Researcher: The target is undecaprenyl-phosphate Ara4FN transferase from Bacteroidota, possibly just one domain: MMQISVIIPLLNERESLNELHRWIAEVMRKNAFSYEIIFIDDGSTDGSWNEIKRIAAEDNQVKGIRFLKNYGKSQALNIGFKKSKR

The starting nanobody, numbered sequentially along its chain, is: QVQLVESGGGLVQAGGSLRLSCAVSGRTSSVQAVGWFRQAPGKEREFVAGILWNTGYPYVADSAKGRFTISRDNAKNSVYLQMDSLKPEDTALYYCAAKVGNDKYITFEEGGLDYWGQGTQVTVSS

Structure prediction before any mutation:
């Protein structure tokens, strides 16, 4: 049973995500909280969603949720997984 | 294993309000998120609002921000869409949909949700 859900909505925060994740996780572990971290991508275009997925793959306490603002063809995942070599 | 039933649609004058309900039944402990979508005649189905099941965290699409509110009643396993200041352009068939399981990634789009209701018609007259 989880006790705390840390919900972090973001837009275009690719470069700060890794540090933010480490800080939150450190605080939660130091205080012995049962927790999850939920990153909410509000339509980023800077690779934030890929970074969220990478963090979630490395930390079972992390989940990612993506809200799509536009279902147009230009938002197709034509470049998805270009970093997924690993 | 999850069923969704929408209700609360109808005919309303522009500027009026409606409250849509999505009753969720079956294995509700497996639900991760619920979203509302709508489809007007001749248009693609579009996301309206979504809510995380366990936390109650809401999100409303830009087209409805400030006018629509999504909420959840934990005791009744229901999700509500309060629609205020309705406009004729809000006329559509409104669907609720649910994502189930324990997925690490959820995208609120038609292909990202597992179960769908049958829809409830909202008609806004001028």
């Amino acid at each position: 049973m989880m006790q705390i859900s840390v919900i972090i909505p973001l837009l275009n925060e690719r470069e700060s995500l890794n540090e933010l994740h480490r800080w939150i996780a450190e605080v939660m572990r130091k205080n012995a909280f049962s927790y999850e971290i939920i990153f909410i991508d509000d339509g980023s275009t800077d690779g934030s969603w890929n970074e969220i997925k990478r963090i979630a793959a490395e930390d079972n306490q992390v989940k990612g949720i993506r809200f799509l603002k536009n279902y147009g063809k230009s938002q197709a995942l034509n470049i998805g997984f270009k970093k997924s070599k690993r | 294993q999850v069923q969704l039933v929408e209700s609360g649609g109808g005919l309303v004058q522009a500027g009026g309000s409606l409250r849509l309900s999505c009753a969720v039944s079956g294995r509700t402990s497996s639900v991760q998120a619920v979203g509302w979508f709508r489809q007007a005649p001749g248009k693609e189905r579009e996301f309206v609002a979504g809510i995380l099941w366990n936390t109650g965290y809401p999100y409303v699409a830009d087209s409805a921000k400030g006018r629509f509110t999504i909420s959840r009643d934990n005791a009744k396993n229901s999700v509500y869409l309060q629609m205020d200041s309705l406009k004729p352009e809000d006329t559509a068939l409104y669907y609720c949909a649910a994502k189930v399981g324990n997925d690490k990634y959820i995208t609120f789009e038609e292909g990202g949700l597992d179960y769908w209701g049958q829809g409830t018609q909202v008609t806004v007259s001028s």

Modeller: All structures and binding effects discussed here are computed, not measured.

Researcher: What do Y59N in the binder's CDR2 and N102E in CDR3 do together?

Modeller: They are expected to make little difference, so the starting design remains the reference. N59 preserves tyrosine's hydrogen bond to target D42 and its contact with target F67. E102 loses asparagine's hydrogen bond to target K63, while binder Y57 gains contact with target P9. Opposing effects could be cancelling.

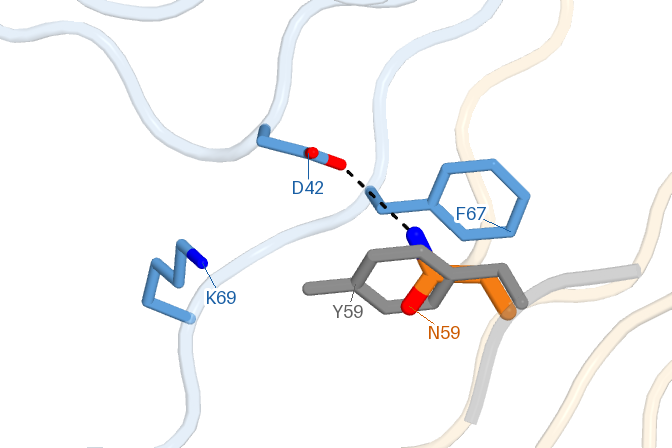
Y59N beside target D42, F67 and K69, with the old side chain gray, the new one orange and target residues blue. Here and below, any dashes link polar atoms that lie close in one sampled model; the text follows the consensus of the predictions, so the two can differ.

Researcher: What about Y105K in CDR3?

Modeller: That is expected to hurt. Tyrosine lies against the target's helical W49, K53 and A56 and hydrogen-bonds to the K53 backbone. Lysine yields no reliable pose, so its contacts are unknown. A positive charge may suit this largely nonpolar patch poorly, especially beside K53.

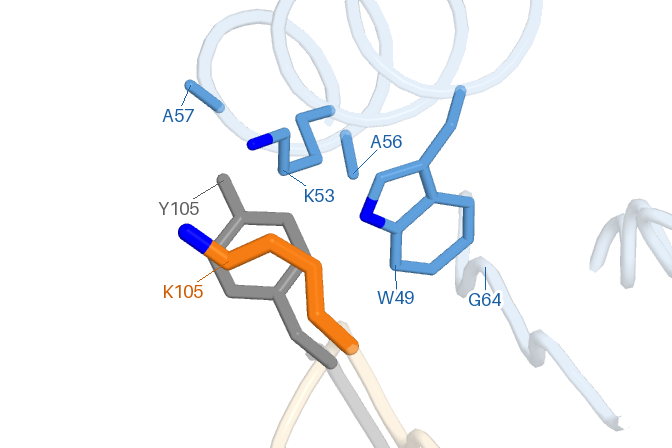
Y105K near target W49, K53 and A56.

Researcher: And Y105I at the same position?

Modeller: It is expected to help greatly, and becomes the reference. Isoleucine retains target W49 and K53 and reaches G64, giving up A56 and the hydrogen bond. A compact hydrophobic group probably fits better between the target's helix and strand.

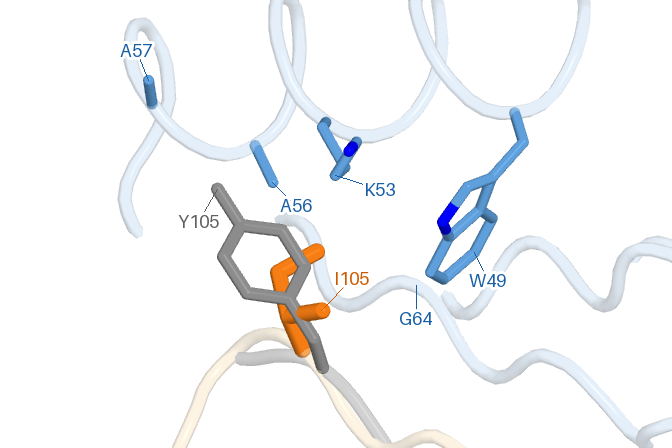
Y105I near target W49, K53 and G64.

Researcher: Next comes Y57N in CDR2.

Modeller: This substitution is expected to hurt. Tyrosine covers target I7, P9 and I40, whereas asparagine only grazes S5 and I7. The pose shifts, and binder Y59 trades target D42, hydrogen bond included, for I40. A small amide seems a poor cover for these nonpolar strand residues.

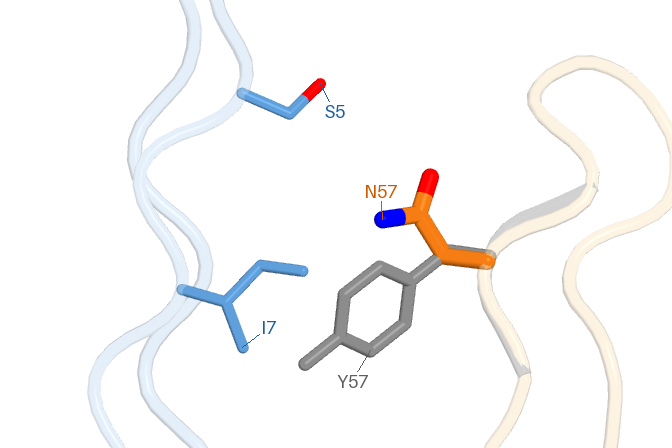
Y57N near target S5 and I7, with the old binder overlaid on the new pose.

Researcher: How does L52P, also in CDR2, fare?

Modeller: Proline is expected to hurt. Leucine spans target I38 and I65, but proline reaches only I65. Its shorter reach and constrained backbone could both contribute.

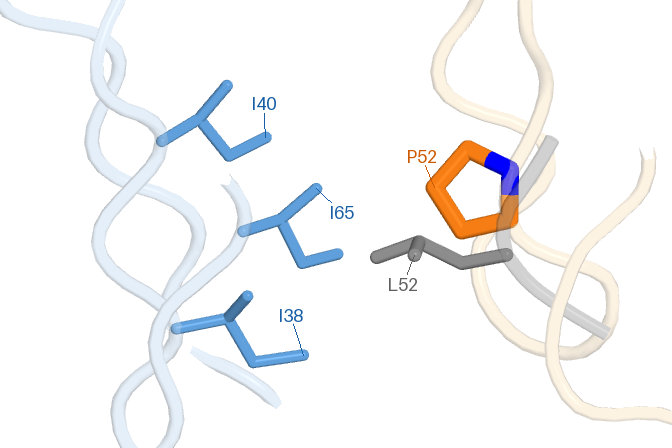
L52P near target I38, I40 and I65.

Researcher: What happens with F108Y in CDR3?

Modeller: The added hydroxyl is expected to hurt. Both rings touch target I65 and F67, and both residues form a backbone hydrogen bond with target R66. The contacts don't explain the loss, though placing a polar group in greasy surroundings may be costly.

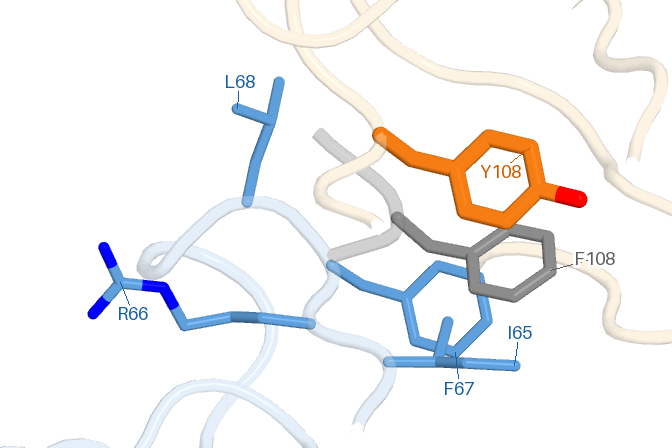
F108Y beside target I65, R66 and F67.

Researcher: Back at binder position 52, what does L52Q do?

Modeller: Glutamine, too, is expected to hurt. It merely brushes target I38 and I65, where leucine sits snugly. Those hydrocarbon side chains offer an amide no hydrogen-bond partner, which may explain it.

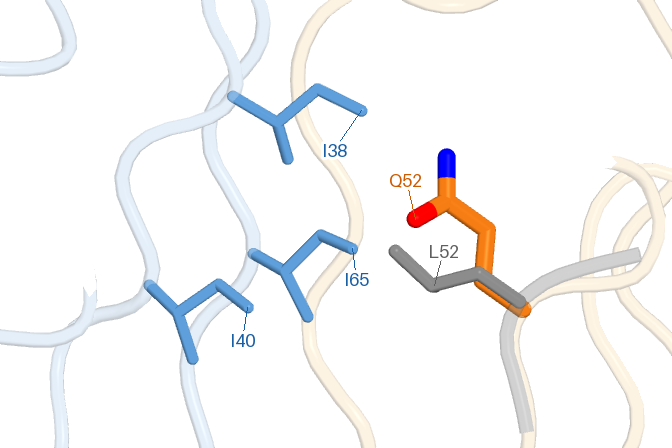
L52Q near target I38, I40 and I65.

Researcher: The next round pairs T55L in CDR2 with I106W in CDR3.

Modeller: Together they are expected to help, and both enter the reference. L55 adds target S5 to threonine's contact with I7. W106 keeps the backbone hydrogen bonds to target G64 and R66 and also rests against I65. Nearby, binder I105 picks up target A56 and binder T107 hydrogen-bonds to R66, although binder F108 loses I65. Broader nonpolar coverage is a plausible cause, but neither substitution can be credited alone.

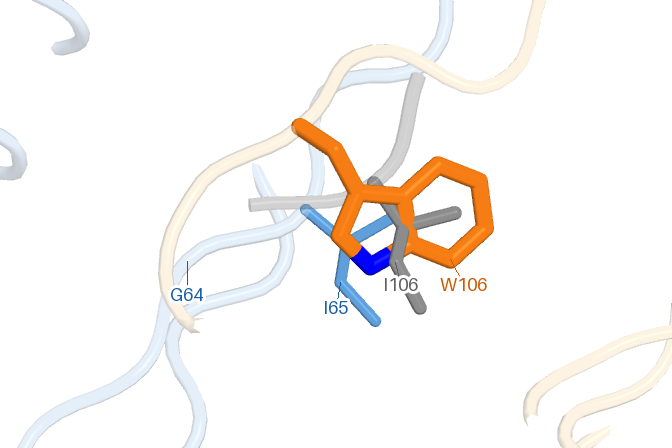
I106W beside target G64 and I65, with the old binder overlaid on the new pose.

Researcher: What about Y59W with F108I?

Modeller: That pair is expected to hurt. W59 spreads over target I40, D42, F67, G72 and K73 but lacks the D42 hydrogen bond. I108 retains target R66 and F67 and adds I65. Binder framework F47 moves from target F67 to Y71, and binder V60 gains a backbone bond with target G72. The extra contacts apparently cannot offset the lost D42 bond, the lost ring at 108, or both.

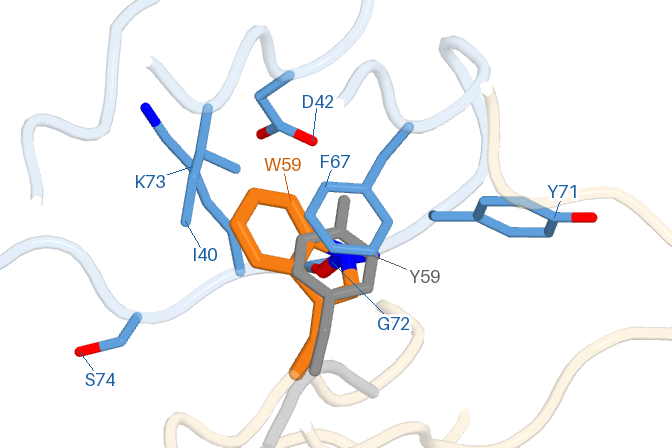
Y59W near target I40, D42, F67, G72 and K73.

Researcher: Does G111D in CDR3 change anything?

Modeller: It is expected to leave binding about the same, and isn't carried forward. Neither glycine nor aspartate touches the target consistently, so the charge probably has little to act on.

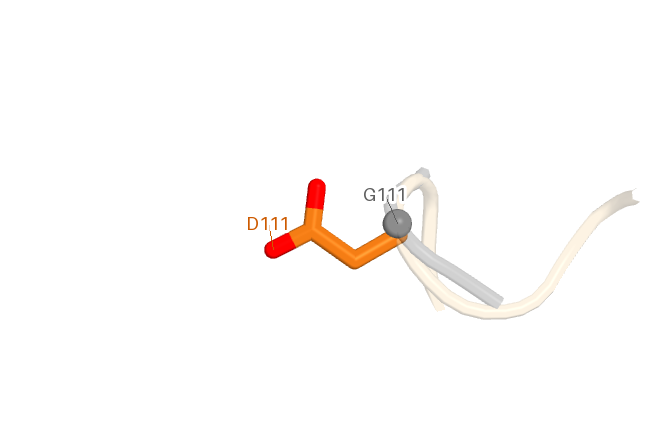
G111D, with the old binder overlaid on the new pose and no target residue close enough to draw.

Researcher: And Y59L by itself?

Modeller: Leucine here is expected to hurt. It touches target I40 and F67 but cannot hydrogen-bond to D42, and binder E109 loses target L68. Since asparagine kept the D42 bond and was tolerated in its pair, that bond may matter more than the ring.

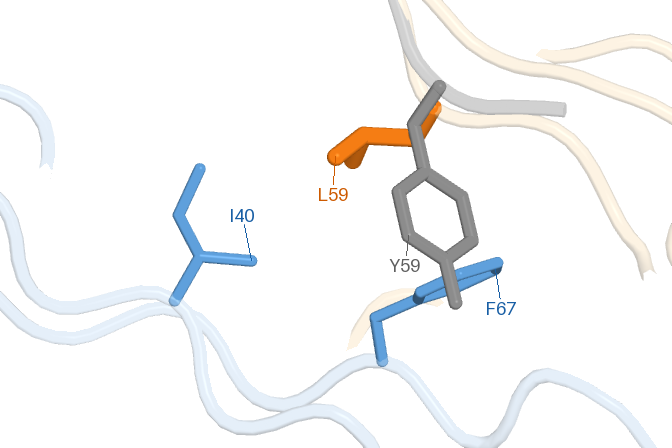
Y59L near target I40 and F67, with the old binder overlaid on the new pose.

Researcher: What does L113M in CDR3 bring?

Modeller: It is expected to help, and joins the reference. Neither side chain makes lasting contact with the target, so the effect is presumably indirect, perhaps through the loop's shape. Target Y71 now meets binder F47 and hydrogen-bonds with the backbone of binder F108, while binder E109 releases target L68.

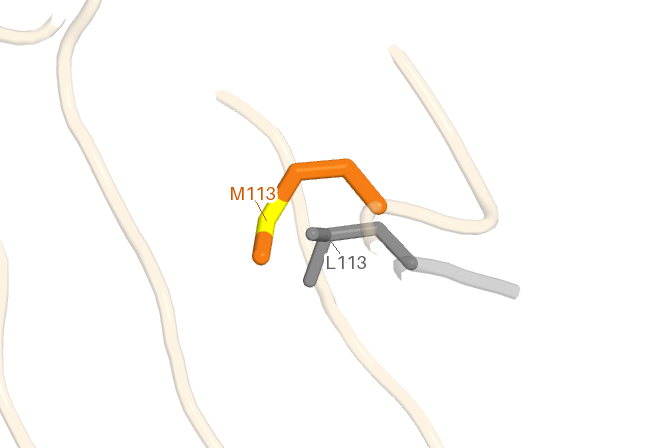
L113M, with no target residue close enough to draw.

Researcher: How does L52Y compare with that reference?

Modeller: It is expected to hurt badly. Tyrosine touches target I65, as leucine does, but binder F47 and F108 both lose target Y71. The ring may be too bulky here. With proline and glutamine also faring worse, this site seems to favor leucine's size and nonpolar character.

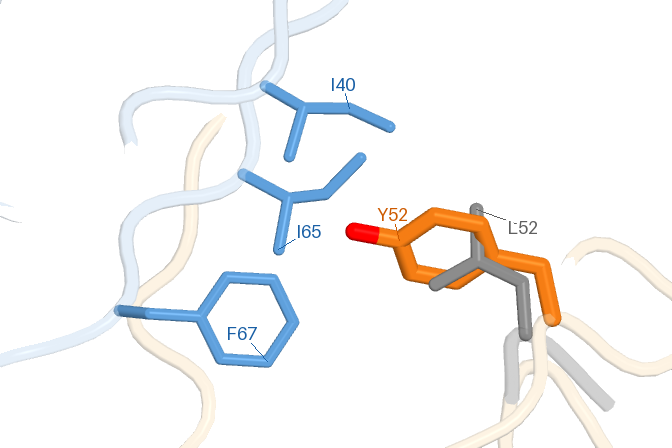
L52Y near target I40, I65 and F67.

Researcher: Suppose Y57N is combined with Y59F.

Modeller: The combination is expected to hurt. N57 keeps target I7 but loses I40. F59 touches I40 and F67, yet has no hydroxyl for target D42. Binder F108 also exchanges its bond to target Y71 for contact with I65. Y57N was unfavorable alone, so this round cannot isolate the hydroxyl's value.

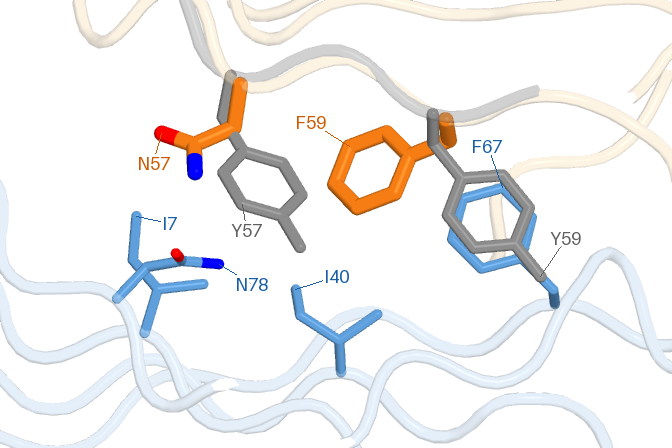
Y57N and Y59F near target I7, I40 and F67, with the old binder overlaid on the new pose.

Researcher: What about T107I in CDR3?

Modeller: Little change is expected, so threonine stays. Isoleucine still lies against target R66 and L68 but gives up the hydrogen bond to R66. That bond may be worth little, or added nonpolar surface may compensate.

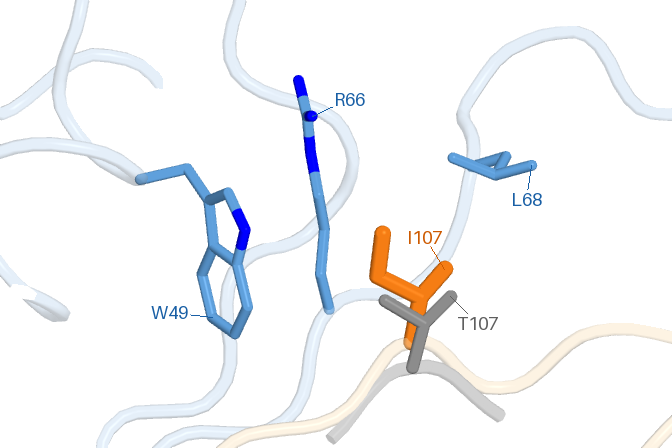
T107I near target W49, R66 and L68.

Researcher: Now take K104N with F108V, both in CDR3.

Modeller: These are expected to hurt severely. N104 keeps target K63 and the backbone bond with G64, but loses lysine's hydrogen bond to the A56 backbone, perhaps for lack of reach. V108 keeps target R66 and F67, while both it and binder F47 lose Y71. Either substitution could be responsible.

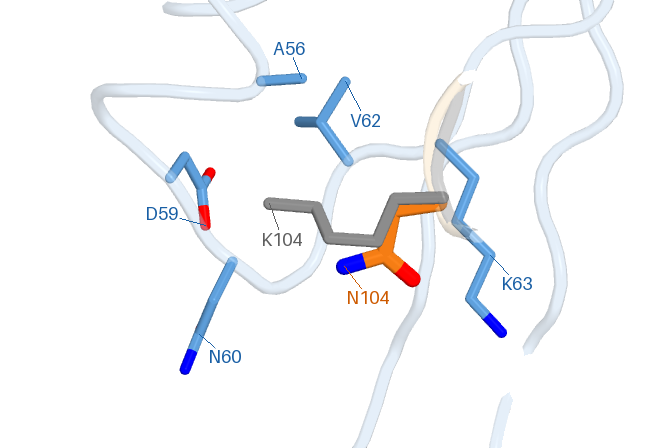
K104N near target A56, N60 and K63.

Researcher: And W106Q with F108W?

Modeller: They are also expected to hurt a great deal. Q106 preserves the contacts with target G64, I65 and R66. W108 keeps R66 and F67 and adds I65, but Y71 slips away from it and from binder F47. Binder I105 also loses target A56 and G64. Backbone pairing survives, so side-chain fit is the likelier problem, at either position or both.

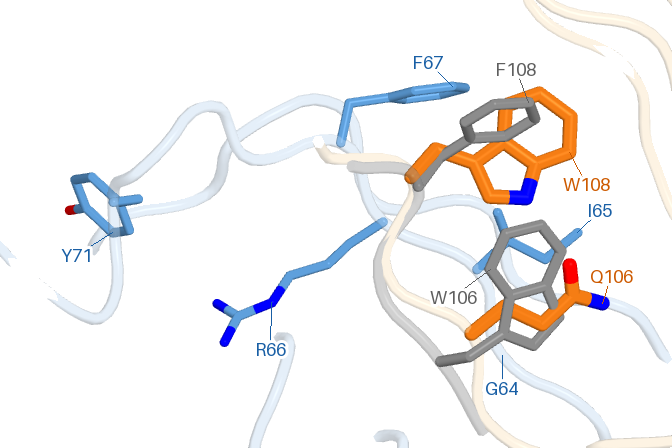
W106Q and F108W near target G64, I65, R66, F67 and Y71.

Researcher: What does F108A do on its own?

Modeller: Alanine is expected to hurt heavily. It still bonds with the target's R66 backbone and touches F67, but both contacts with Y71 disappear. A methyl group probably cannot fill the ring's space. Since tyrosine alone was also unfavorable, the fit appears specific to phenylalanine.

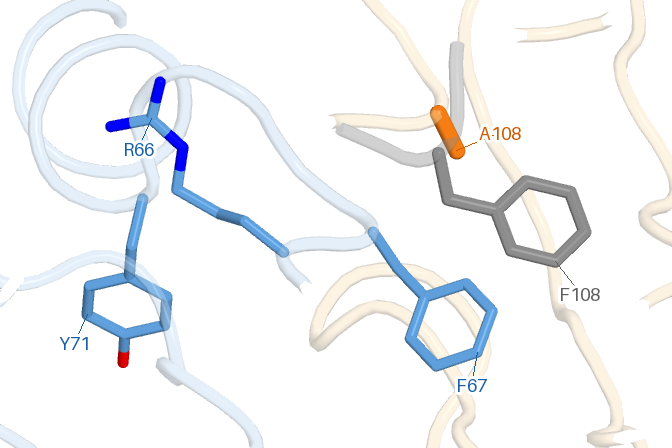
F108A beside target R66, F67 and Y71.

Researcher: Which design comes out best overall?

Modeller: The one carrying T55L, Y105I, I106W and L113M. It is expected to bind far better than the start, and its interface is modelled with confidence: QVQLVESGGGLVQAGGSLRLSCAVSGRTSSVQAVGWFRQAPGKEREFVAGILWNLGYPYVADSAKGRFTISRDNAKNSVYLQMDSLKPEDTALYYCAAKVGNDKIWTFEEGGMDYWGQGTQVTVSS

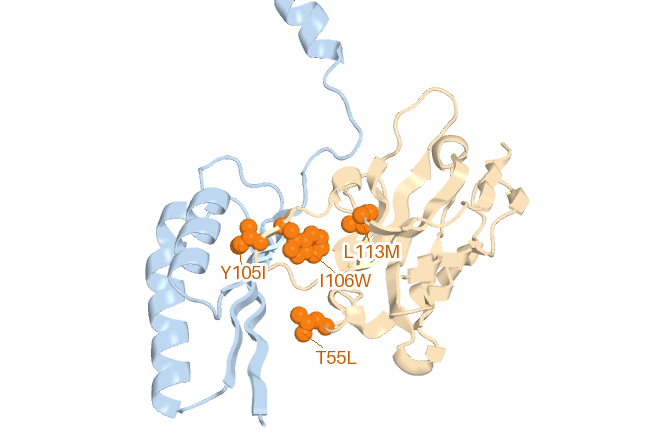
The final complex, with the target pale blue, the binder pale orange and side chains that differ from the start as orange spheres.

Researcher: So what does this target want from a binder?

Modeller: The predictions favor a CDR3 whose residues 104, 106 and 108 pair through their backbones with target G64 and R66. They favor compact, hydrophobic isoleucine at binder 105 against the target's W49 helix, and phenylalanine at 108 against target F67, alongside framework F47. In CDR2, they favor leucine at 52 over target I65, tyrosine at 57 over I7 and I40, and a hydrogen-bond donor at 59 that reaches D42.

Binder L55 and W106 are supported only as a pair, and M113 seems to help indirectly. K104 is worth retaining, though never varied alone, while positions 107 and 111 look more tolerant. The predictions argue against lysine at 105, small polar residues at 57, purely nonpolar ones at 59, and replacing L52 or F108, even when the listed contacts look much the same.